Scientist: The target is a blue (type 1) copper domain-containing protein from Hyphomicrobiales, possibly just one domain of it.

Target sequence (residues unprefixed): MALAGGAITGLALADVVQSVSQKGREFQPGEITIKRGQSIAIVNDDADLLHHAYLRTTAFSFDSGDQKPGARFEVAFTEAGTFTVRCAIHPKMKLVVTVQ

Starting antibody Fv (heavy chain H: and light chain L:, each numbered sequentially): VH: QVQLLESGGKLVKPGGSLRLSCAASGFTISDYYMIWIRQAPGKGLEWISYIDPEDGKEIYADSLMGRFTISRDNAKNSLYLQMNSLRTEDTAVYYCARIPENTEVSSDVYLYIDHWGQGTLVTVSS VL: DIVMTQSPLSLPVTPGEPASISCRSSQSLLDGPIDDDLEWYLQKPGQSPQLLIYLASNRFSGVPDRFSGSGSGTDFTLKISRVEAEDAGVYYCMQFLEMPATFGGGTKVEIK

A model of the two together, with the target as the first chain:
Amino acid sequence: MALAGGAITGLALADVVQSVSQKGREFQPGEITIKRGQSIAIVNDDADLLHHAYLRTTAFSFDSGDQKPGARFEVAFTEAGTFTVRCAIHPKMKLVVTVQ
Amino acid sequence: QVQLLESGGKLVKPGGSLRLSCAASGFTISDYYMIWIRQAPGKGLEWISYIDPEDGKEIYADSLMGRFTISRDNAKNSLYLQMNSLRTEDTAVYYCARIPENTEVSSDVYLYIDHWGQGTLVTVSS
Amino acid sequence: DIVMTQSPLSLPVTPGEPASISCRSSQSLLDGPIDDDLEWYLQKPGQSPQLLIYLASNRFSGVPDRFSGSGSGTDFTLKISRVEAEDAGVYYCMQFLEMPATFGGGTKVEIK
Repeated sequence: MALAGGAITGLALADVVQSVSQKGREFQPGEITIKRGQSIAIVNDDADLLHHAYLRTTAFSFDSGDQKPGARFEVAFTEAGTFTVRCAIHPKMKLVVTVQ
Repeated sequence: QVQLLESGGKLVKPGGSLRLSCAASGFTISDYYMIWIRQAPGKGLEWISYIDPEDGKEIYADSLMGRFTISRDNAKNSLYLQMNSLRTEDTAVYYCARIPENTEVSSDVYLYIDHWGQGTLVTVSS
Repeated sequence: DIVMTQSPLSLPVTPGEPASISCRSSQSLLDGPIDDDLEWYLQKPGQSPQLLIYLASNRFSGVPDRFSGSGSGTDFTLKISRVEAEDAGVYYCMQFLEMPATFGGGTKVEIK
């Protein structure tokens, strides 16, 4: 069975350098520093809660969709700056990502 | 003085469209979660939608089935609700409301509605 | 969705007497070690709602001390120690911990 990869693989999620847990309605750690082009993994470690990681800025955006317990979402940060990742389900959840 | 003033409620036929406005004064709406809540005649309160102060993320109640759109115009300090494909069950008083954004991420963050508008009545009837 | 259930639906009260209103949530509203994300609102006849209590037990500015909130987790109570005529209206509990935000069905307090 052939998988059609398409042209959407331009910048692959090559190196995950940081794992961030969603647990107790918090991102753990709540602040991280990575280099431009690096990826993080966001993992739902809440056994009975949905999460929904997203970032919405003019320079860079992503949206994980619903993250069921155990779900892993990987994302590359291709722009330098400081970004606040949120949860669309839990308004208080914030992850600050500094990209150098 | 903080004031929220809704307008635009009127009688419309089923299937119609209507845009509600909420003029804010005494504060900057982009610093607050801005919220629409409705109350059908003789019924309880139902949350409709909000827009996040930081990133403009829009969240909607699932029951709306994509028929309503929240938006804001920061230059006019105003919030809007575009309602399409209106149904008789959309008949309600529509309230504009705000929640202070707290810059802390600790357990002392206060996410509560501290101010409500007076409401505007939308009637959907043949 | 977190379902909020209030009781009683209607509560007639003689002026000067206490009133007690229950709110139960389908999931714990405890956020962190000690904060319950539960609010109480009053809607007086012909008016828009107004905030009474936030974080389950904190009175909002200007709210008389005859109002008190208590409870934790999934079970919450609003008490009015001595009901006054101006306390008539519909009381709603609400959570904003998890989207979608949800309200209880309301408890109508009537002065007899």

Colleague: All the structures and effects here are computed, from predicted complexes assessed at the binding interface, rather than measured.

Scientist: Briefly, what about H:G56F+H:L111V+L:L97F+L:E98Q and binding?

Colleague: It impairs predicted binding, so the start remains the running best. There, H:G56 hydrogen-bonds through its backbone to target R56, and H:L111 packs against P91 and K92. In CDR-L3, L:L97 lies against R25, while L:E98 touches I89 and H90 and hydrogen-bonds to the latter. The variant has no reliable docked position, so I can't trace new contacts or blame a single edit.

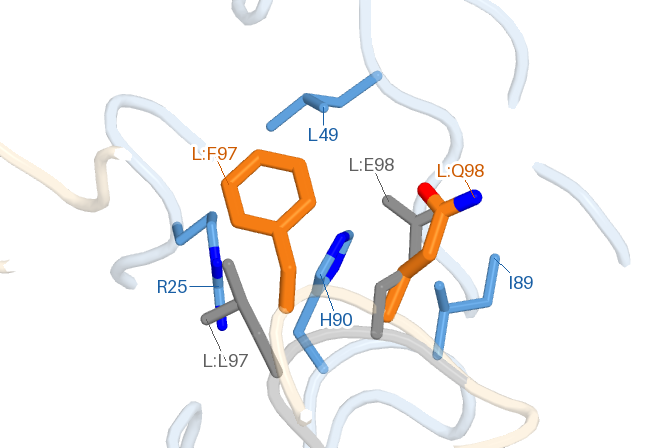
L:L97F and L:E98Q near target R25, L49, I89 and H90, with old side chains gray, new ones orange and target residues blue. These views use one predicted model apiece and draw its polar contacts as dashes; only those that persist from model to model count as bonds in the text.

Scientist: What does L:L30M do to affinity for the target?

Colleague: It leaves predicted affinity about where it was, and we keep leucine. This CDR-L1 residue hydrogen-bonds to R25 through its backbone, and methionine does the same. That is probably why the side chain swap matters so little.

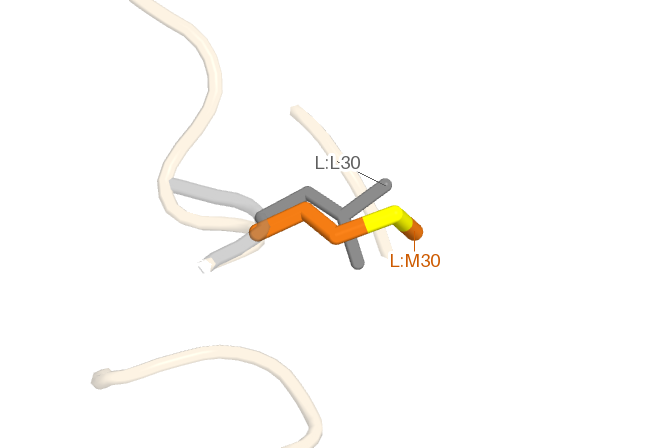
L:L30M, with no target residue close enough to be drawn.

Scientist: Is binding enhanced in the L:E98F variant?

Colleague: No, predicted binding is greatly diminished, and the edit is dropped. Glutamate sits against I89 and H90 in a target loop and hydrogen-bonds to H90. With phenylalanine, the complex has no trustworthy arrangement. My inference is that a bulky, nonpolar ring suits this spot poorly compared with a flexible polar side chain.

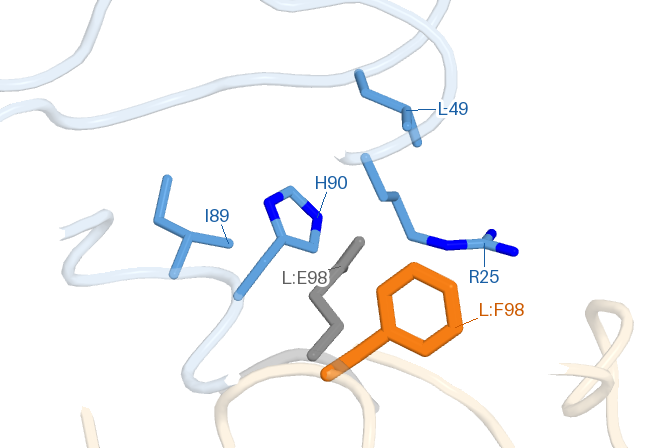
L:E98F near target R25, L49, I89 and H90.

Scientist: Is it correct to say that L:L97Y outperforms the running best?

Colleague: No, it is predicted to underperform, so leucine stays. Tyrosine still packs against R25 and adds a backbone hydrogen bond to it, but L:L30 loses its own bond to that arginine. The larger ring may disturb how the light-chain loops share R25. A new contact can come at a neighbor's expense.

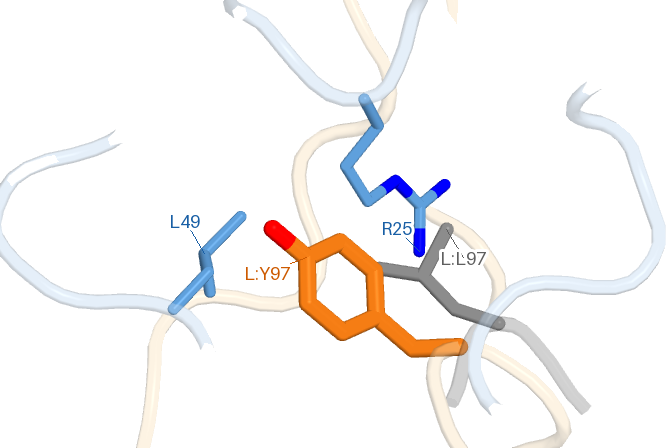
L:L97Y near target R25 and L49.

Scientist: Should H:D55S be avoided?

Colleague: No, it boosts predicted binding and becomes the running best. In CDR-H2, aspartate packed against Y54 and hydrogen-bonded to it, whereas serine rests against R56. H:D52 takes over the bond to Y54, H:E58 gains a salt bridge with R56, and H:Y33 bonds to the backbone of P91. L:E98 gives up its I89 contact and its hydrogen bond to H90. A smaller, neutral residue seems to let this acidic loop settle more favorably against the target strand.

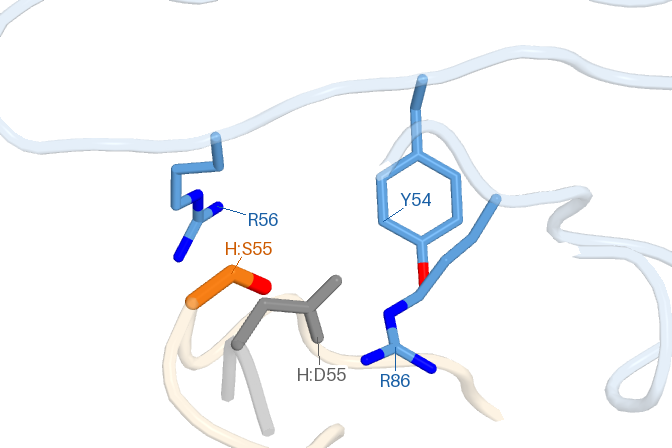
H:D55S near target Y54, R56 and R86.

Scientist: Does H:K57M cost us anything in binding?

Colleague: No, the prediction is a gain, and we carry it forward. Lysine packed against Y54 and made a salt bridge with D63, but it also put a positive charge close to R56. Methionine keeps the Y54 packing with no charge, and H:D52 now packs against R86. Relieving the repulsion plausibly outweighs losing the salt bridge.

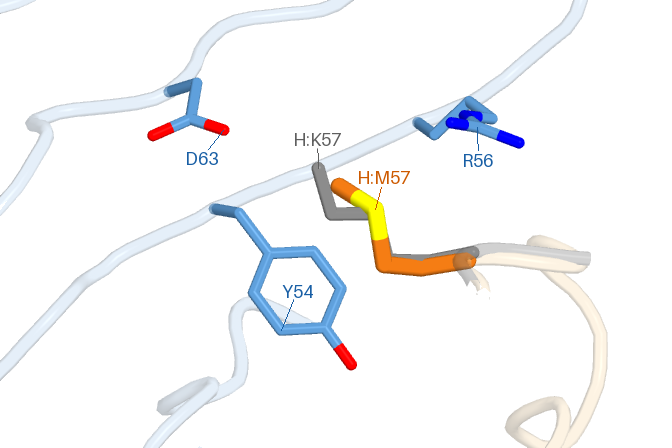
H:K57M near target Y54, R56 and D63.

Scientist: In brief, how does H:Y33S+H:D52K+L:L30M+L:L97D affect binding?

Colleague: It severely impairs predicted binding, and the running best stands. H:Y33, in CDR-H1, was hydrogen-bonding to R86 and the P91 backbone, while H:D52 bonded to Y54 and formed a salt bridge with R86. L:L30 and L:L97 both met R25. No dependable binding mode emerges for the variant. Putting lysine beside R86 is a natural suspect, and L:L30M was neutral earlier, but this step doesn't separate the causes.

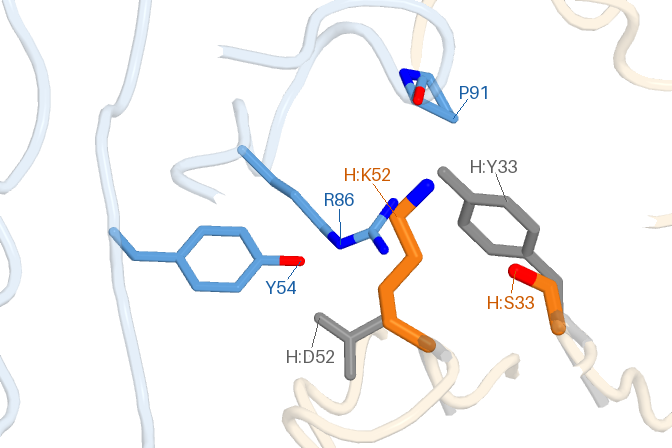
H:D52K and H:Y33S near target Y54, R86 and P91, with the variant laid onto the earlier design's pose.

Scientist: What happens to affinity with H:M57W+H:S107N+L:G32N+L:E98Q?

Colleague: Predicted affinity rises, making this the running best. Where methionine met only Y54, tryptophan spreads across Y54, R56 and D63, as a broad, uncharged ring can. H:N107 in CDR-H3 grazes E26, and L:N32 in CDR-L1 touches G24, where neither old residue had a lasting contact. L:Q98 stays against H90 but leaves I89, and H:D52 loses its packing on R86. The wider coverage is an appealing explanation, though no edit can take the credit alone.

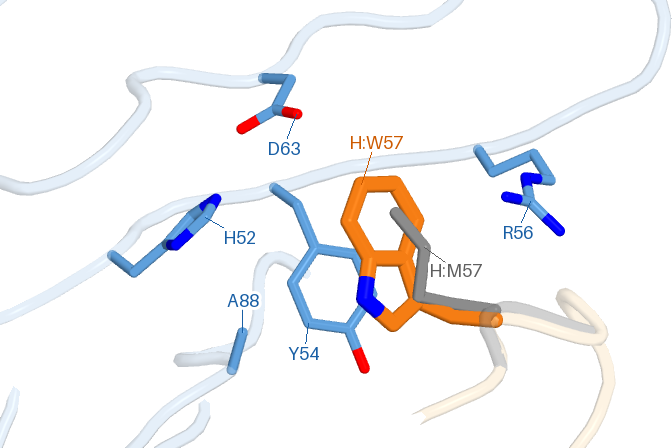
H:M57W near target H52, Y54, R56, D63 and A88.

Scientist: Does H:S106P+H:V109I enhance binding?

Colleague: Yes, predicted binding is enhanced, and both CDR-H3 edits join the running best. H:S106 had no consistent contact, whereas proline nestles against G30, E31 and V96. H:I109 keeps the backbone bond to K92 but loses valine's packing there. Nearby, H:N102 gains a backbone bond to K94, and H:T103 both packs against T84 and makes a backbone bond to it. Proline restricts the backbone and may hold the loop in a shape that fits these strands, although the pair is only tested together.

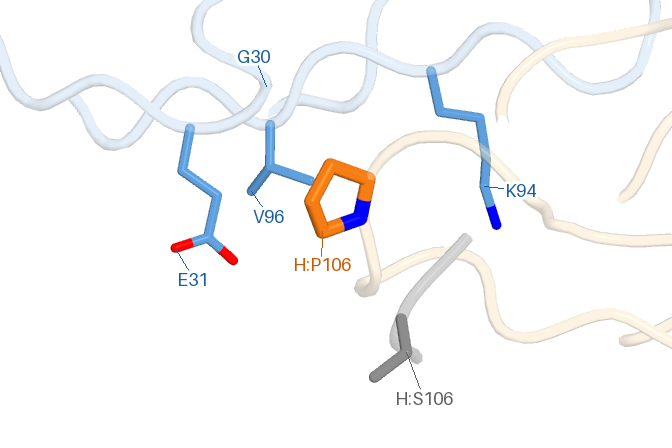
H:S106P near target G30, E31, K94 and V96, with the old binder laid onto the new pose.

Scientist: Would it be fair to say that L:D31N+L:M99V outperforms the running best?

Colleague: No, it falls short in predicted binding, and neither edit is kept. L:D31 forms salt bridges with R25 and K92, while neutral asparagine only brushes them and G24. Valine preserves methionine's backbone bond to I89 and its packing against I89 and P91, though L:Q98 slips off H90. The contacts point toward the missing negative charge, without clearing the valine.

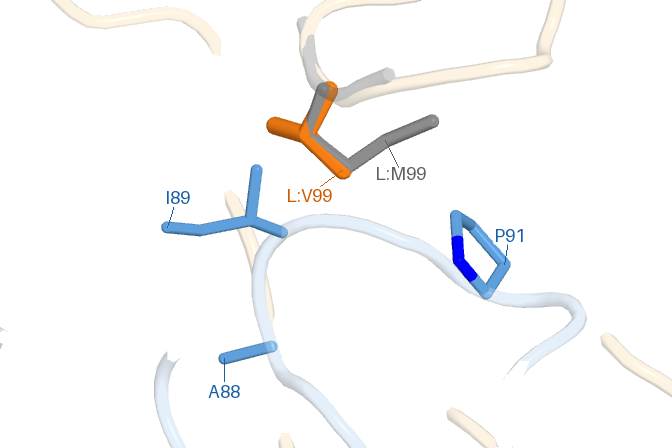
L:M99V near target A88, I89 and P91.

Scientist: Should we steer clear of H:W57Y+H:I109V+H:L111F+L:F96G?

Colleague: Yes, predicted binding drops sharply, so the set is discarded. H:Y57 keeps tryptophan's packing partners and adds hydrogen bonds to target H52 and D63. But H:V109 trades the K92 backbone bond for contact with P91, H:F111 keeps P91 while losing K92, and L:G96 hardly reaches P91, which phenylalanine had covered.

Elsewhere, H:Y33 loses its bond to P91, H:D52 its salt bridge with R86, and H:P53 its packing on R86. H:Y50 gains a bond to the A88 backbone and H:Y110 meets K92, apparently too little to compensate. I suspect the fit around P91 is disrupted, but can't pin that on one edit.

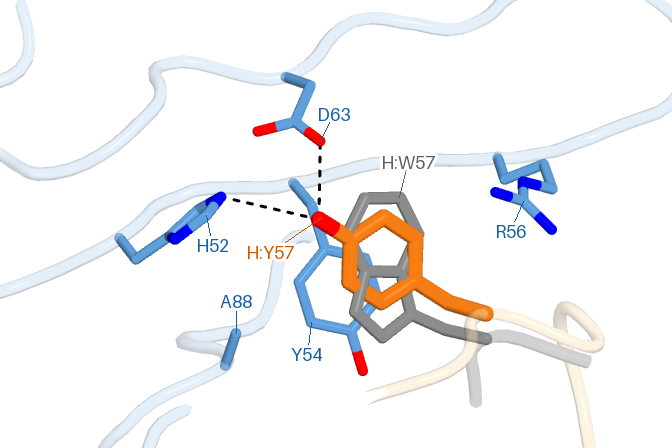
H:W57Y near target H52, Y54, R56, D63 and A88.

Scientist: Is there a cost in binding with H:Y33L?

Colleague: Yes, predicted binding weakens, and tyrosine stays. It packs against P91 and hydrogen-bonds to R86 and the P91 backbone, while leucine holds no stable contact. H:Y50 also comes away from P91, H:D108 stops packing against K92, and L:Q98 leaves H90. The position appears to need the ring's reach and its hydroxyl, which a shorter, purely hydrophobic side chain can't supply.

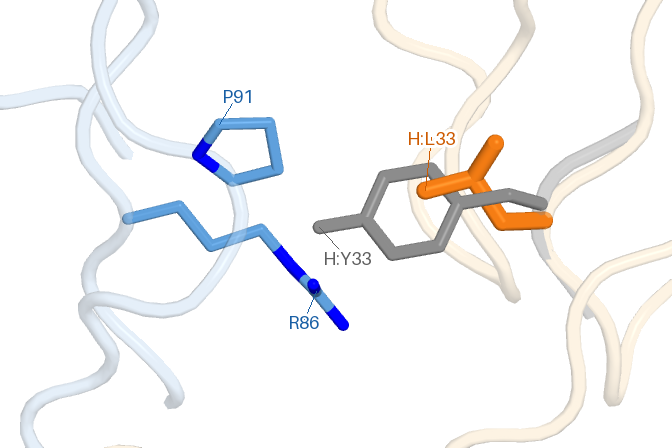
H:Y33L near target R86 and P91.

Scientist: Briefly, H:D108W and binding?

Colleague: It greatly impairs predicted binding, so we retain aspartate. That residue makes a salt bridge with K94, packs against K92 and shares a backbone hydrogen bond with K92. Tryptophan merely skims K92. The H:N102 bond to K94 and the H:T103 contacts with T84 disappear too, suggesting that a compact acid between these lysines helps anchor much of CDR-H3.

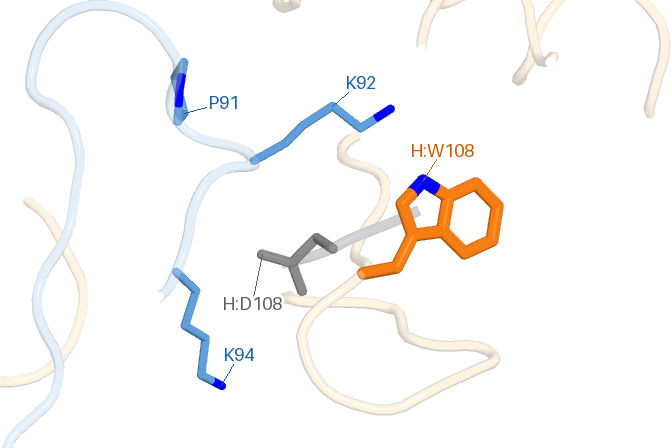
H:D108W near target P91, K92 and K94.

Scientist: What does H:N107Y+L:D31E do to affinity?

Colleague: It reduces predicted affinity, leaving the running best unchanged. In that design, H:N107 packs against E26 and hydrogen-bonds to the backbones of F27 and K94. Tyrosine lies against E26, K92 and M93 without those bonds. L:E31 keeps the salt bridge with K92 but loses the one with R25. H:P106 picks up a backbone bond to K94, while H:T103 leaves T84 and H:P53 leaves R86. Either edit could be responsible, since each replaces a short polar side chain that seems well matched to its partners.

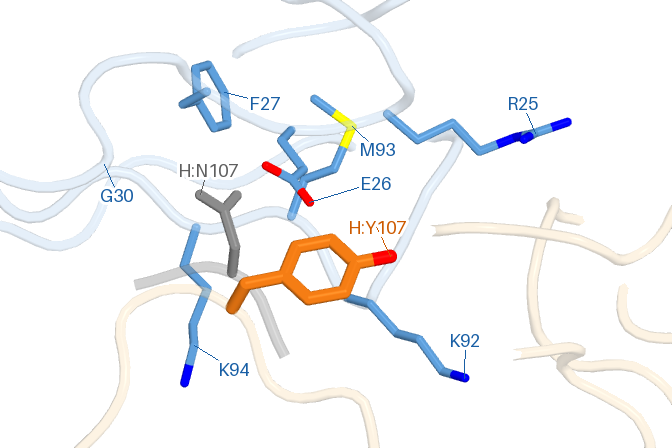
H:N107Y near target R25, E26, F27, G30, K92, M93 and K94.

Scientist: Is binding enhanced by H:P106Y?

Colleague: No, it is diminished in the prediction, and proline stays. Tyrosine finds no lasting contact in place of proline's packing against G30, E31 and V96. H:I109 now touches K94, but H:N102 loses its bond there and H:T103 loses T84. Serine lacked these same contacts, which supports the idea that proline shapes the loop.

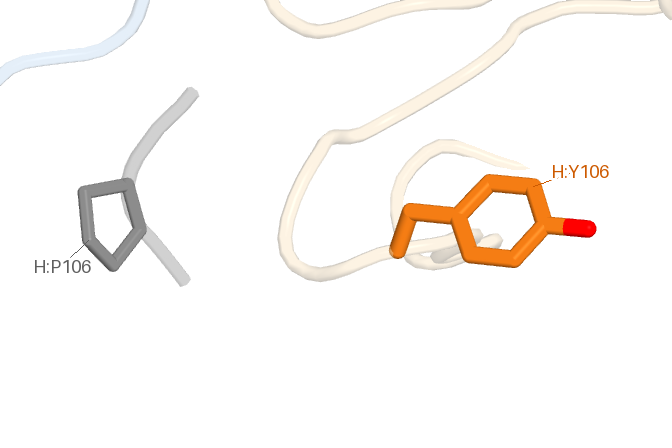
H:P106Y, with the old binder laid onto the new pose and no target residue close enough to be drawn.

Scientist: Which design comes out best overall?

Colleague: The one carrying H:D55S+H:K57W+H:S106P+H:S107N+H:V109I+L:G32N+L:E98Q. Its predicted binding is far better than the start's, and its interface is modelled with confidence.

Final sequence: VH: QVQLLESGGKLVKPGGSLRLSCAASGFTISDYYMIWIRQAPGKGLEWISYIDPESGWEIYADSLMGRFTISRDNAKNSLYLQMNSLRTEDTAVYYCARIPENTEVPNDIYLYIDHWGQGTLVTVSS VL: DIVMTQSPLSLPVTPGEPASISCRSSQSLLDNPIDDDLEWYLQKPGQSPQLLIYLASNRFSGVPDRFSGSGSGTDFTLKISRVEAEDAGVYYCMQFLQMPATFGGGTKVEIK

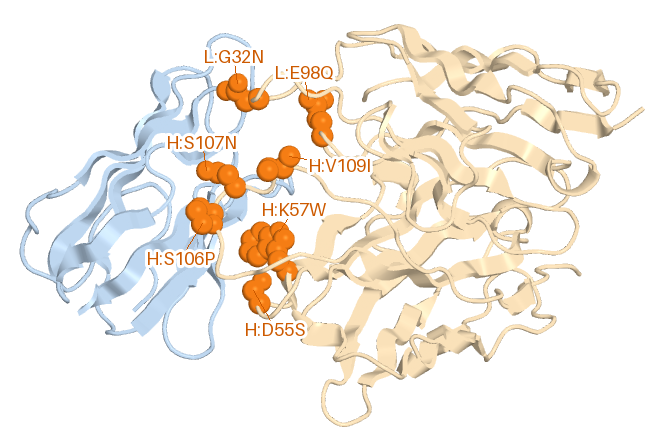
The whole final complex, with the target pale blue, the binder pale orange and side chains that differ from the start as orange spheres.

Scientist: So what does this target want from a binder?

Colleague: The predictions favor acids facing its basic residues: H:D52 and H:E101 at R86, H:E101 and H:D108 at K94, H:E58 at R56, L:D31 at R25 and K92, and L:D37 at K92. Around P91 they favor aromatic and hydrophobic packing from H:Y33, H:Y50, H:L111, L:F96 and L:M99, with H:Y33 also supplying hydrogen bonds.

Beside Y54 and R56, they favor a small, neutral residue at H:55 and an uncharged packing residue at H:57, tryptophan in the best design. In CDR-H3, proline at H:106 and asparagine at H:107 accompany a run of backbone bonds to T84, K92 and K94.

They argue against positive charge at H:57, removing the H:Y33 ring, and large aromatics at H:106, H:108, L:97 or L:98. More tentatively, because those edits came in combinations, they also favor leaving H:D52, H:N107, L:D31 and L:F96 as they are.